Interviewer: The target is the bacterial copper-sensing transcriptional repressor CsoR.

Target sequence: MGDEINENCSTCETETSGTRTAHHDEKIIKELINRLNRIEGQVRGVKGMIERHVYCDDVLNQITSAQSALDGVSKLLLEKHFKSCVKDRLSQGDDEVIDELLKTIFRMKR

Starting minibinder: SKRMIRAALRQLKRDYEDLVDFLNEFVIALHELIDSIGSLSSRGAQRLKNKASREINEAKRETLREYRHEKRILERLLRQ

All structures and binding outcomes here are computed predictions, not laboratory measurements.

What happens with F22M in the binder?

Designer: F22, on the first helix, rests against the target's K75, L78 and I105. The mutant is expected to bind about as well as the starting design, which remains our template. Methionine keeps I105 and trades the others for target K109, perhaps an even exchange.

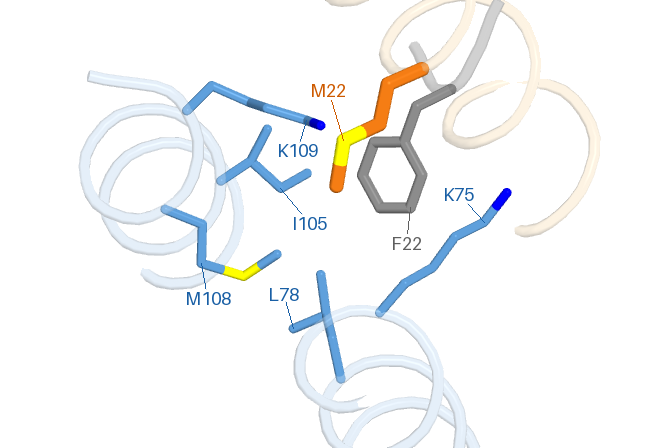
F22M is shown near K75, L78, I105 and K109, with the old side chain gray, the new one orange and target residues blue. In every panel, a dashed line is a polar contact in that particular model; the text counts only contacts that most of the models share.

Interviewer: What about A29W, further along that helix?

Designer: A29 sits against target F82. Predicted binding hardly changes, so alanine stays. Tryptophan reaches target E79 and K83 instead, while binder F26, L30 and L33 lose F82, which may cancel any benefit.

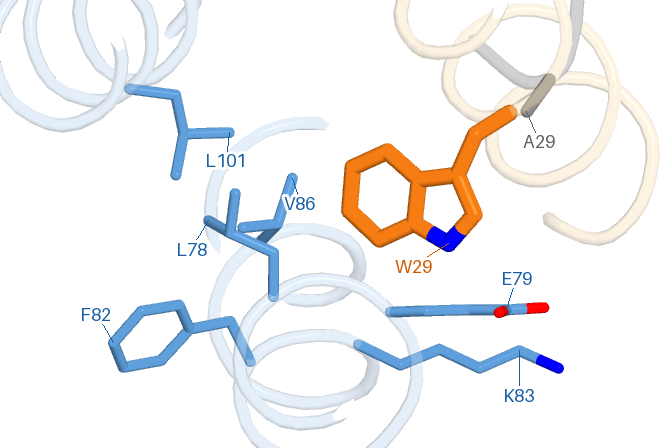
A29W is shown with target E79, F82 and K83.

Interviewer: And A59F, on the second helix?

Designer: A59 touches target F106. This mutant is expected to be a stronger binder and becomes the template. Phenylalanine meets target F106, K109 and R110, and binder E55 also gains F106. A longer side chain probably covers surface that alanine cannot reach.

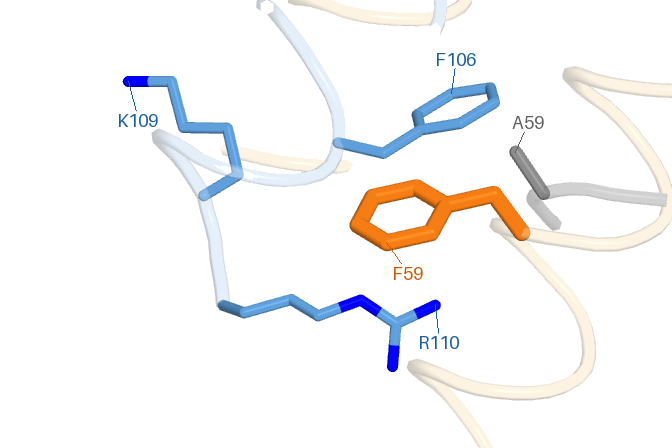
A59F appears beside target F106, K109 and R110.

Interviewer: How do L40M and G44R fare together?

Designer: Neither L40, in the loop, nor G44, on the second helix, has a lasting target contact. The pair is expected to make a stronger binder, and both carry forward. R44 forms a salt bridge with target D95 and a hydrogen bond to the backbone of target L90, while M40 finds no stable partner. Binder E66 also pairs with target R110. Arginine looks the likelier contributor, but no mutant separates the two.

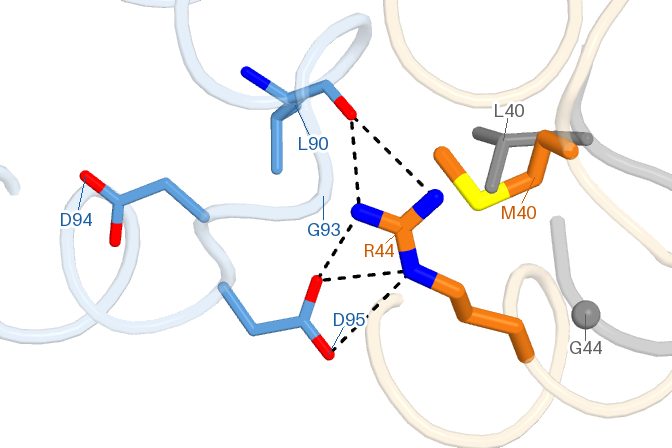
G44R and L40M are shown with target L90, G93 and D95.

Interviewer: What does E55D do?

Designer: E55 lies against target L102 and F106, close to the similarly charged D99. The mutant is expected to be neither stronger nor weaker as a binder, so the template stands. Aspartate has the same neighbors, and shortening the acid presumably leaves the repulsion in place.

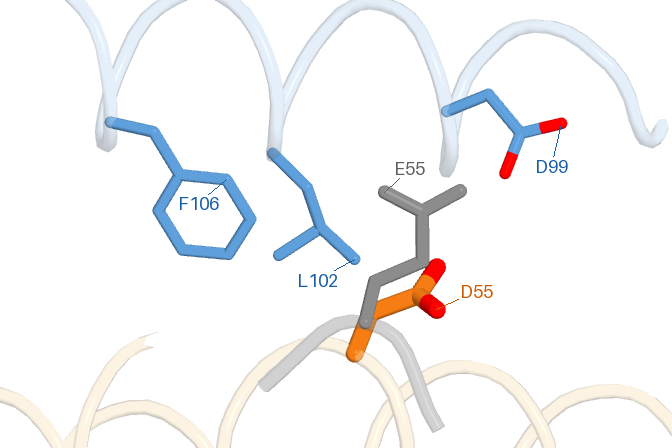
E55D appears with target D99, L102 and F106.

Interviewer: And R47M?

Designer: R47, on the second helix, makes a salt bridge with target D95. Expected binding is much the same, and arginine stays. Methionine has no persistent contact, so that bridge seems dispensable, possibly because binder R44 already engages D95.

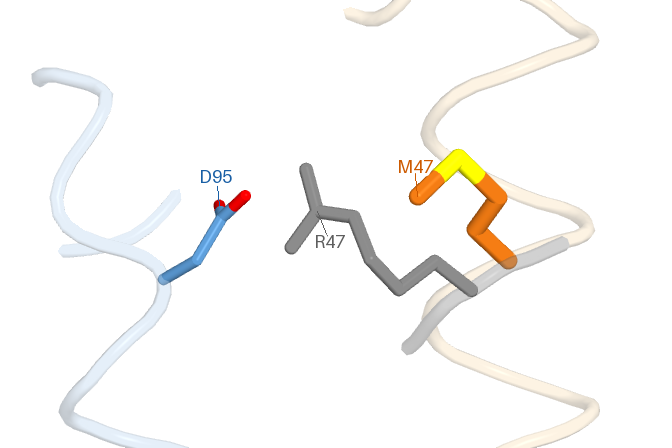
R47M is shown with target D95.

Interviewer: Back on the first helix, what comes of L19F?

Designer: L19 leans on target K109. The prediction is a stronger binder, and F19 joins the template. The ring touches target M108 as well as K109. Binder F22 also gains M108, and binder D15 replaces E66 as the partner of target R110. The larger side chain may seat the target's tail better.

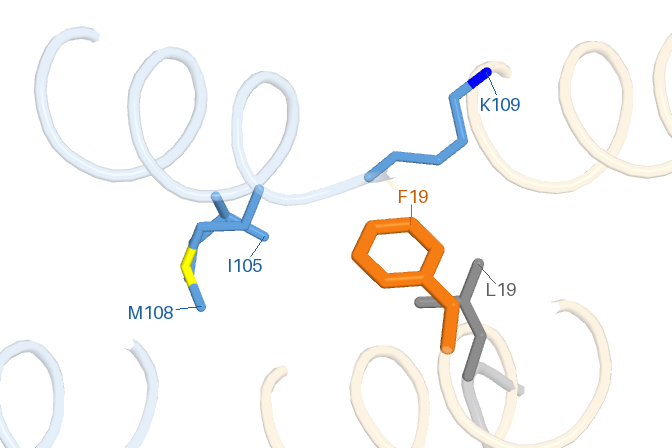
L19F appears beside target I105, M108 and K109.

Interviewer: What about F26L?

Designer: F26 nestles among target L78, F82, L101 and I105. This mutant is expected to be a weaker binder and is set aside. Leucine retains only I105, suggesting that it covers too little of this hydrophobic patch. The salt bridge from binder D15 to target R110 also disappears.

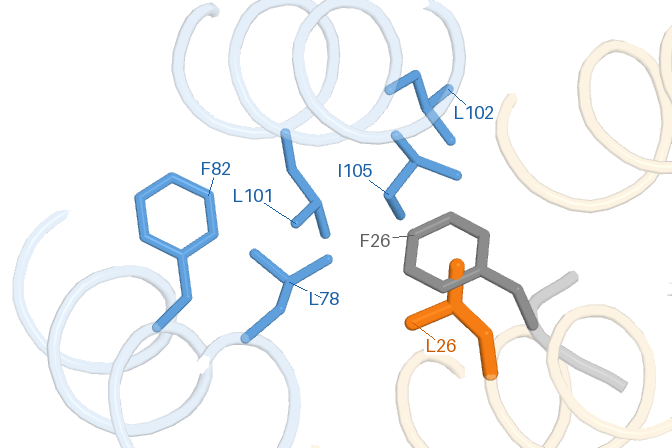
F26L is shown among target L78, F82, L101 and I105.

Interviewer: How does A29S compare with the template?

Designer: A29 still contacts target F82. No real change in binding is expected, and alanine is kept. Serine touches F82 too, probably because it is small enough to occupy the same space.

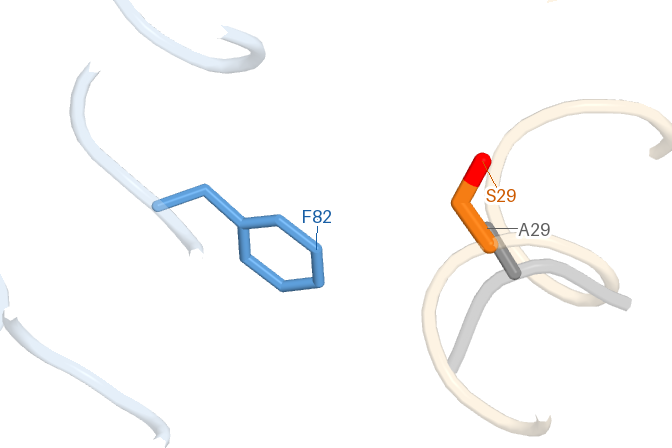
A29S appears next to target F82.

Interviewer: Suppose E55D is combined with F59E?

Designer: E55 touches target L102 near D99, and F59 lies against target F106 and K109. The mutant is expected to be a comparable binder, leaving the template unchanged. D55 keeps its surroundings, while E59 holds on to F106 and forms a salt bridge with K109. Charge pairing may compensate for the missing ring.

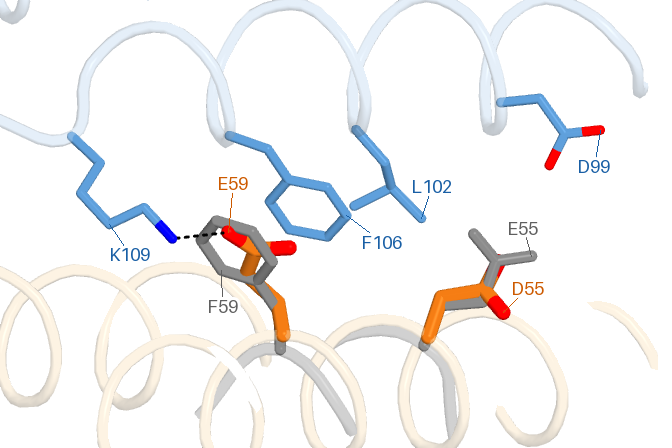
E55D and F59E are shown with target D99, L102, F106 and K109.

Interviewer: And I34F with E55L?

Designer: I34, on the first helix, only grazes target L90, and E55 again sits by target L102 and D99. A far weaker binder is expected, so neither is kept. F34 reaches target L90 and I98, and L55 keeps L102 without the charge conflict. Elsewhere, binder L30, I56 and F59 lose target I98, F106 and K109, respectively. The added ring might disturb the fit, but the contacts don't clearly explain so large a drop.

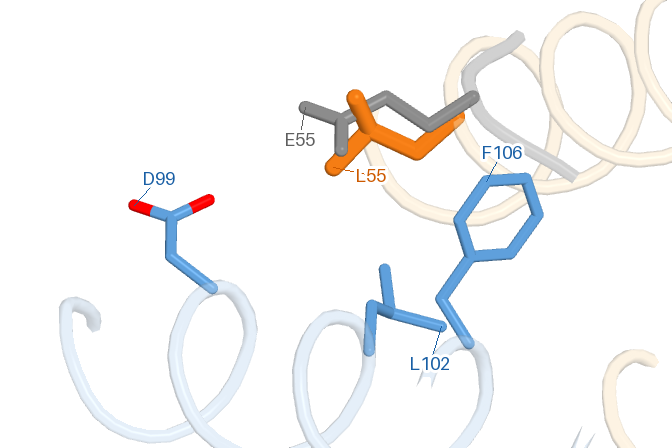
E55L appears with target D99, L102 and F106.

Interviewer: What happens with L33F and R44A?

Designer: L33 contacts target F82 and K87, while R44 engages target D95, G93 and the L90 backbone. This mutant is expected to be a much weaker binder, and the template stays. It has no reliably predicted position on the target, so new contacts cannot be described. Crowding at position 33, loss of the arginine's interactions, or both could be responsible.

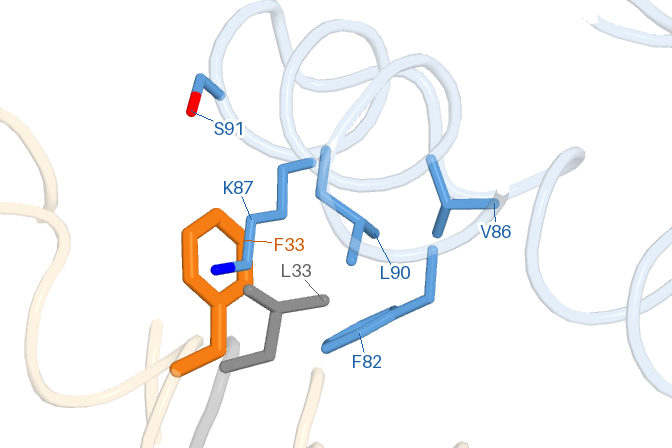
L33F is shown with target F82, V86, K87 and L90.

Interviewer: What about R3H, near the binder's start?

Designer: R3 forms a salt bridge with target D57. Binding is expected to stay about level, and arginine remains. Histidine rests against D57 and hydrogen bonds to it, apparently an adequate replacement.

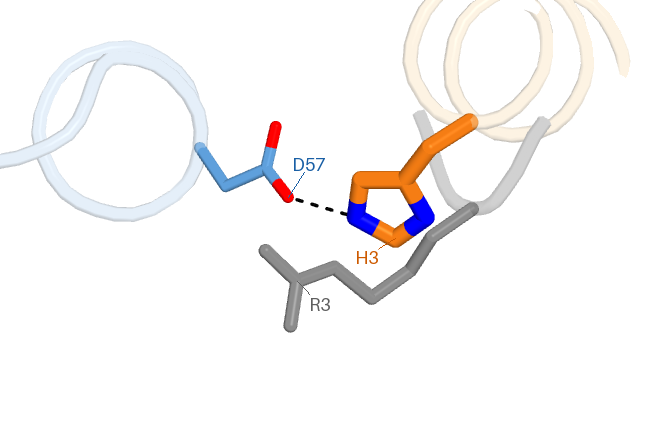
R3H appears beside target D57.

Interviewer: How about A7R together with F26Q?

Designer: A7 has no consistent target partner, whereas F26 contacts target L78, F82, L101 and I105. The combination is expected to be a stronger binder, and both substitutions enter the template. R7 lies along target L60 and hydrogen bonds to N61. Q26 keeps only I105, while binder L23 gains target F106 and binder L30 shifts from target I98 to L101. Since leucine at 26 gives up the same contacts and fares worse, R7 may be outweighing a cost there, though neither substitution is seen alone.

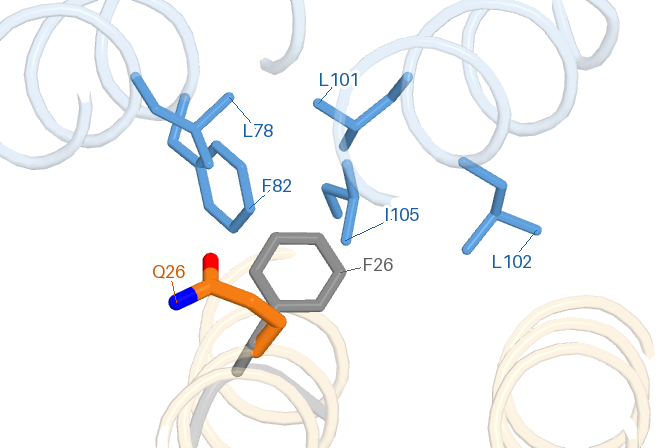
F26Q is shown among target L78, F82, L101 and I105.

Interviewer: What do F22R and L33I do?

Designer: F22 touches target K75, L78, I105 and M108, and L33 touches target F82, V86 and K87. Here a weaker binder is predicted, so both are dropped. R22 merely brushes target D71, K75 and M108. I33 contacts K83 and K87 but leaves F82 and V86. Lost hydrophobic packing at either position could account for it.

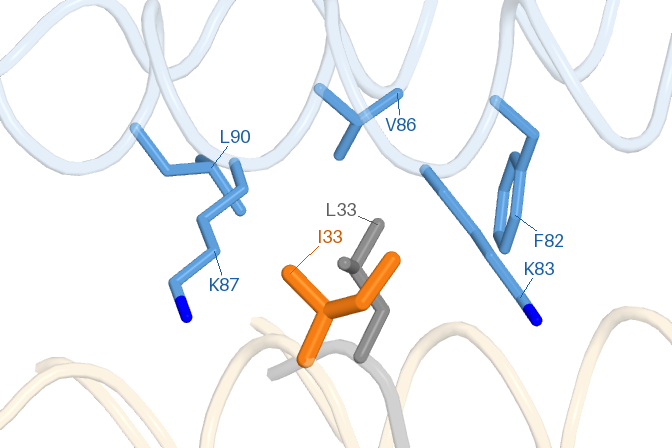
L33I appears with target F82, K83, V86 and K87.

Interviewer: And A29N with M40I?

Designer: A29 meets target F82, and M40 just skims target L90. The mutant is expected to bind about equally well, so the template holds. Asparagine keeps F82, and isoleucine makes no lasting contact. Both positions seem fairly tolerant.

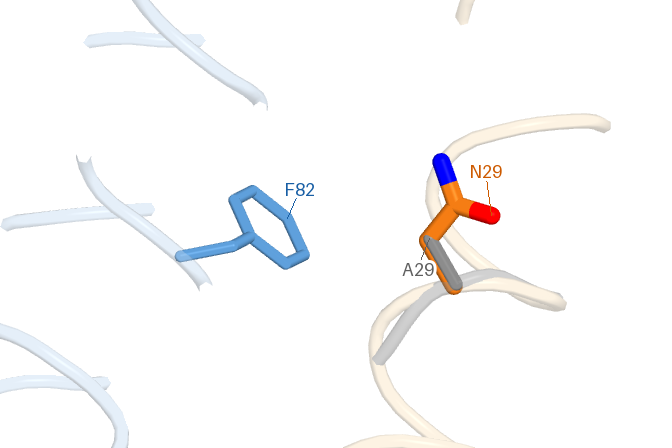
A29N is shown beside target F82.

Interviewer: What is the result of R7H with L23V?

Designer: R7 engages target L60 and N61, and L23 rests on target F106. The pair is expected to give a weaker binder and is not carried forward. Histidine keeps L60 but loses the hydrogen bond to N61, while valine leaves F106 and scarcely reaches target I105. Either side chain may be too short for its site.

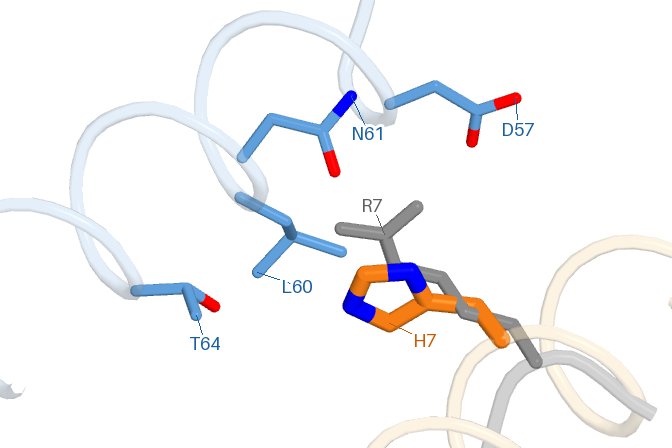
R7H appears with target D57, L60, N61 and T64.

Interviewer: Which design comes out best overall?

Designer: The template carrying A7R, L19F, F26Q, L40M, G44R and A59F. It is expected to be a far stronger binder than the starting design, and its interface is predicted with confidence.

Its sequence: SKRMIRRALRQLKRDYEDFVDFLNEQVIALHELIDSIGSMSSRRAQRLKNKASREINEFKRETLREYRHEKRILERLLRQ

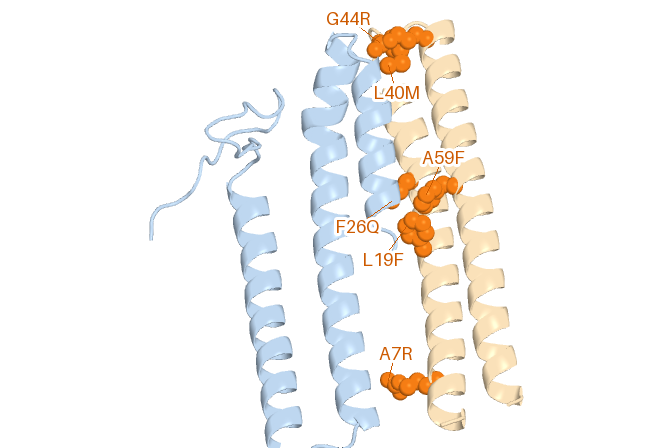
The whole final complex is shown with the target pale blue, the binder pale orange and side chains that differ from the start as orange spheres.

Interviewer: So what does this target want from a binder?

Designer: The predictions favor a hydrophobic center with long polar side chains around it. Binder F22, L30 and L33 cover the target surface formed by L78, F82, V86, L101 and I105, while binder L23, I56 and F59 gather around target F106. Near the target's tail, phenylalanine is preferred to leucine at binder position 19. Position 59 seems to need enough reach for target K109, which either a ring or a glutamate can provide.

At the edges, the favored designs have arginine at binder position 7, facing target L60 and N61, and at 44, facing target D95 and the L90 backbone, though each arrives with another substitution. Binder positions 3, 29, 40 and 47 look more forgiving, and methionine is tolerated at 22 in the starting design.

The predictions argue against leucine alone at 26, although glutamine is accepted there alongside R7. They also disfavor the pairs that shorten 7 and 23 or strip packing from 22 and 33. The largest predicted losses come from phenylalanine at 33 combined with removing R44, and phenylalanine at 34 combined with leucine at 55, so those are the combinations most worth avoiding.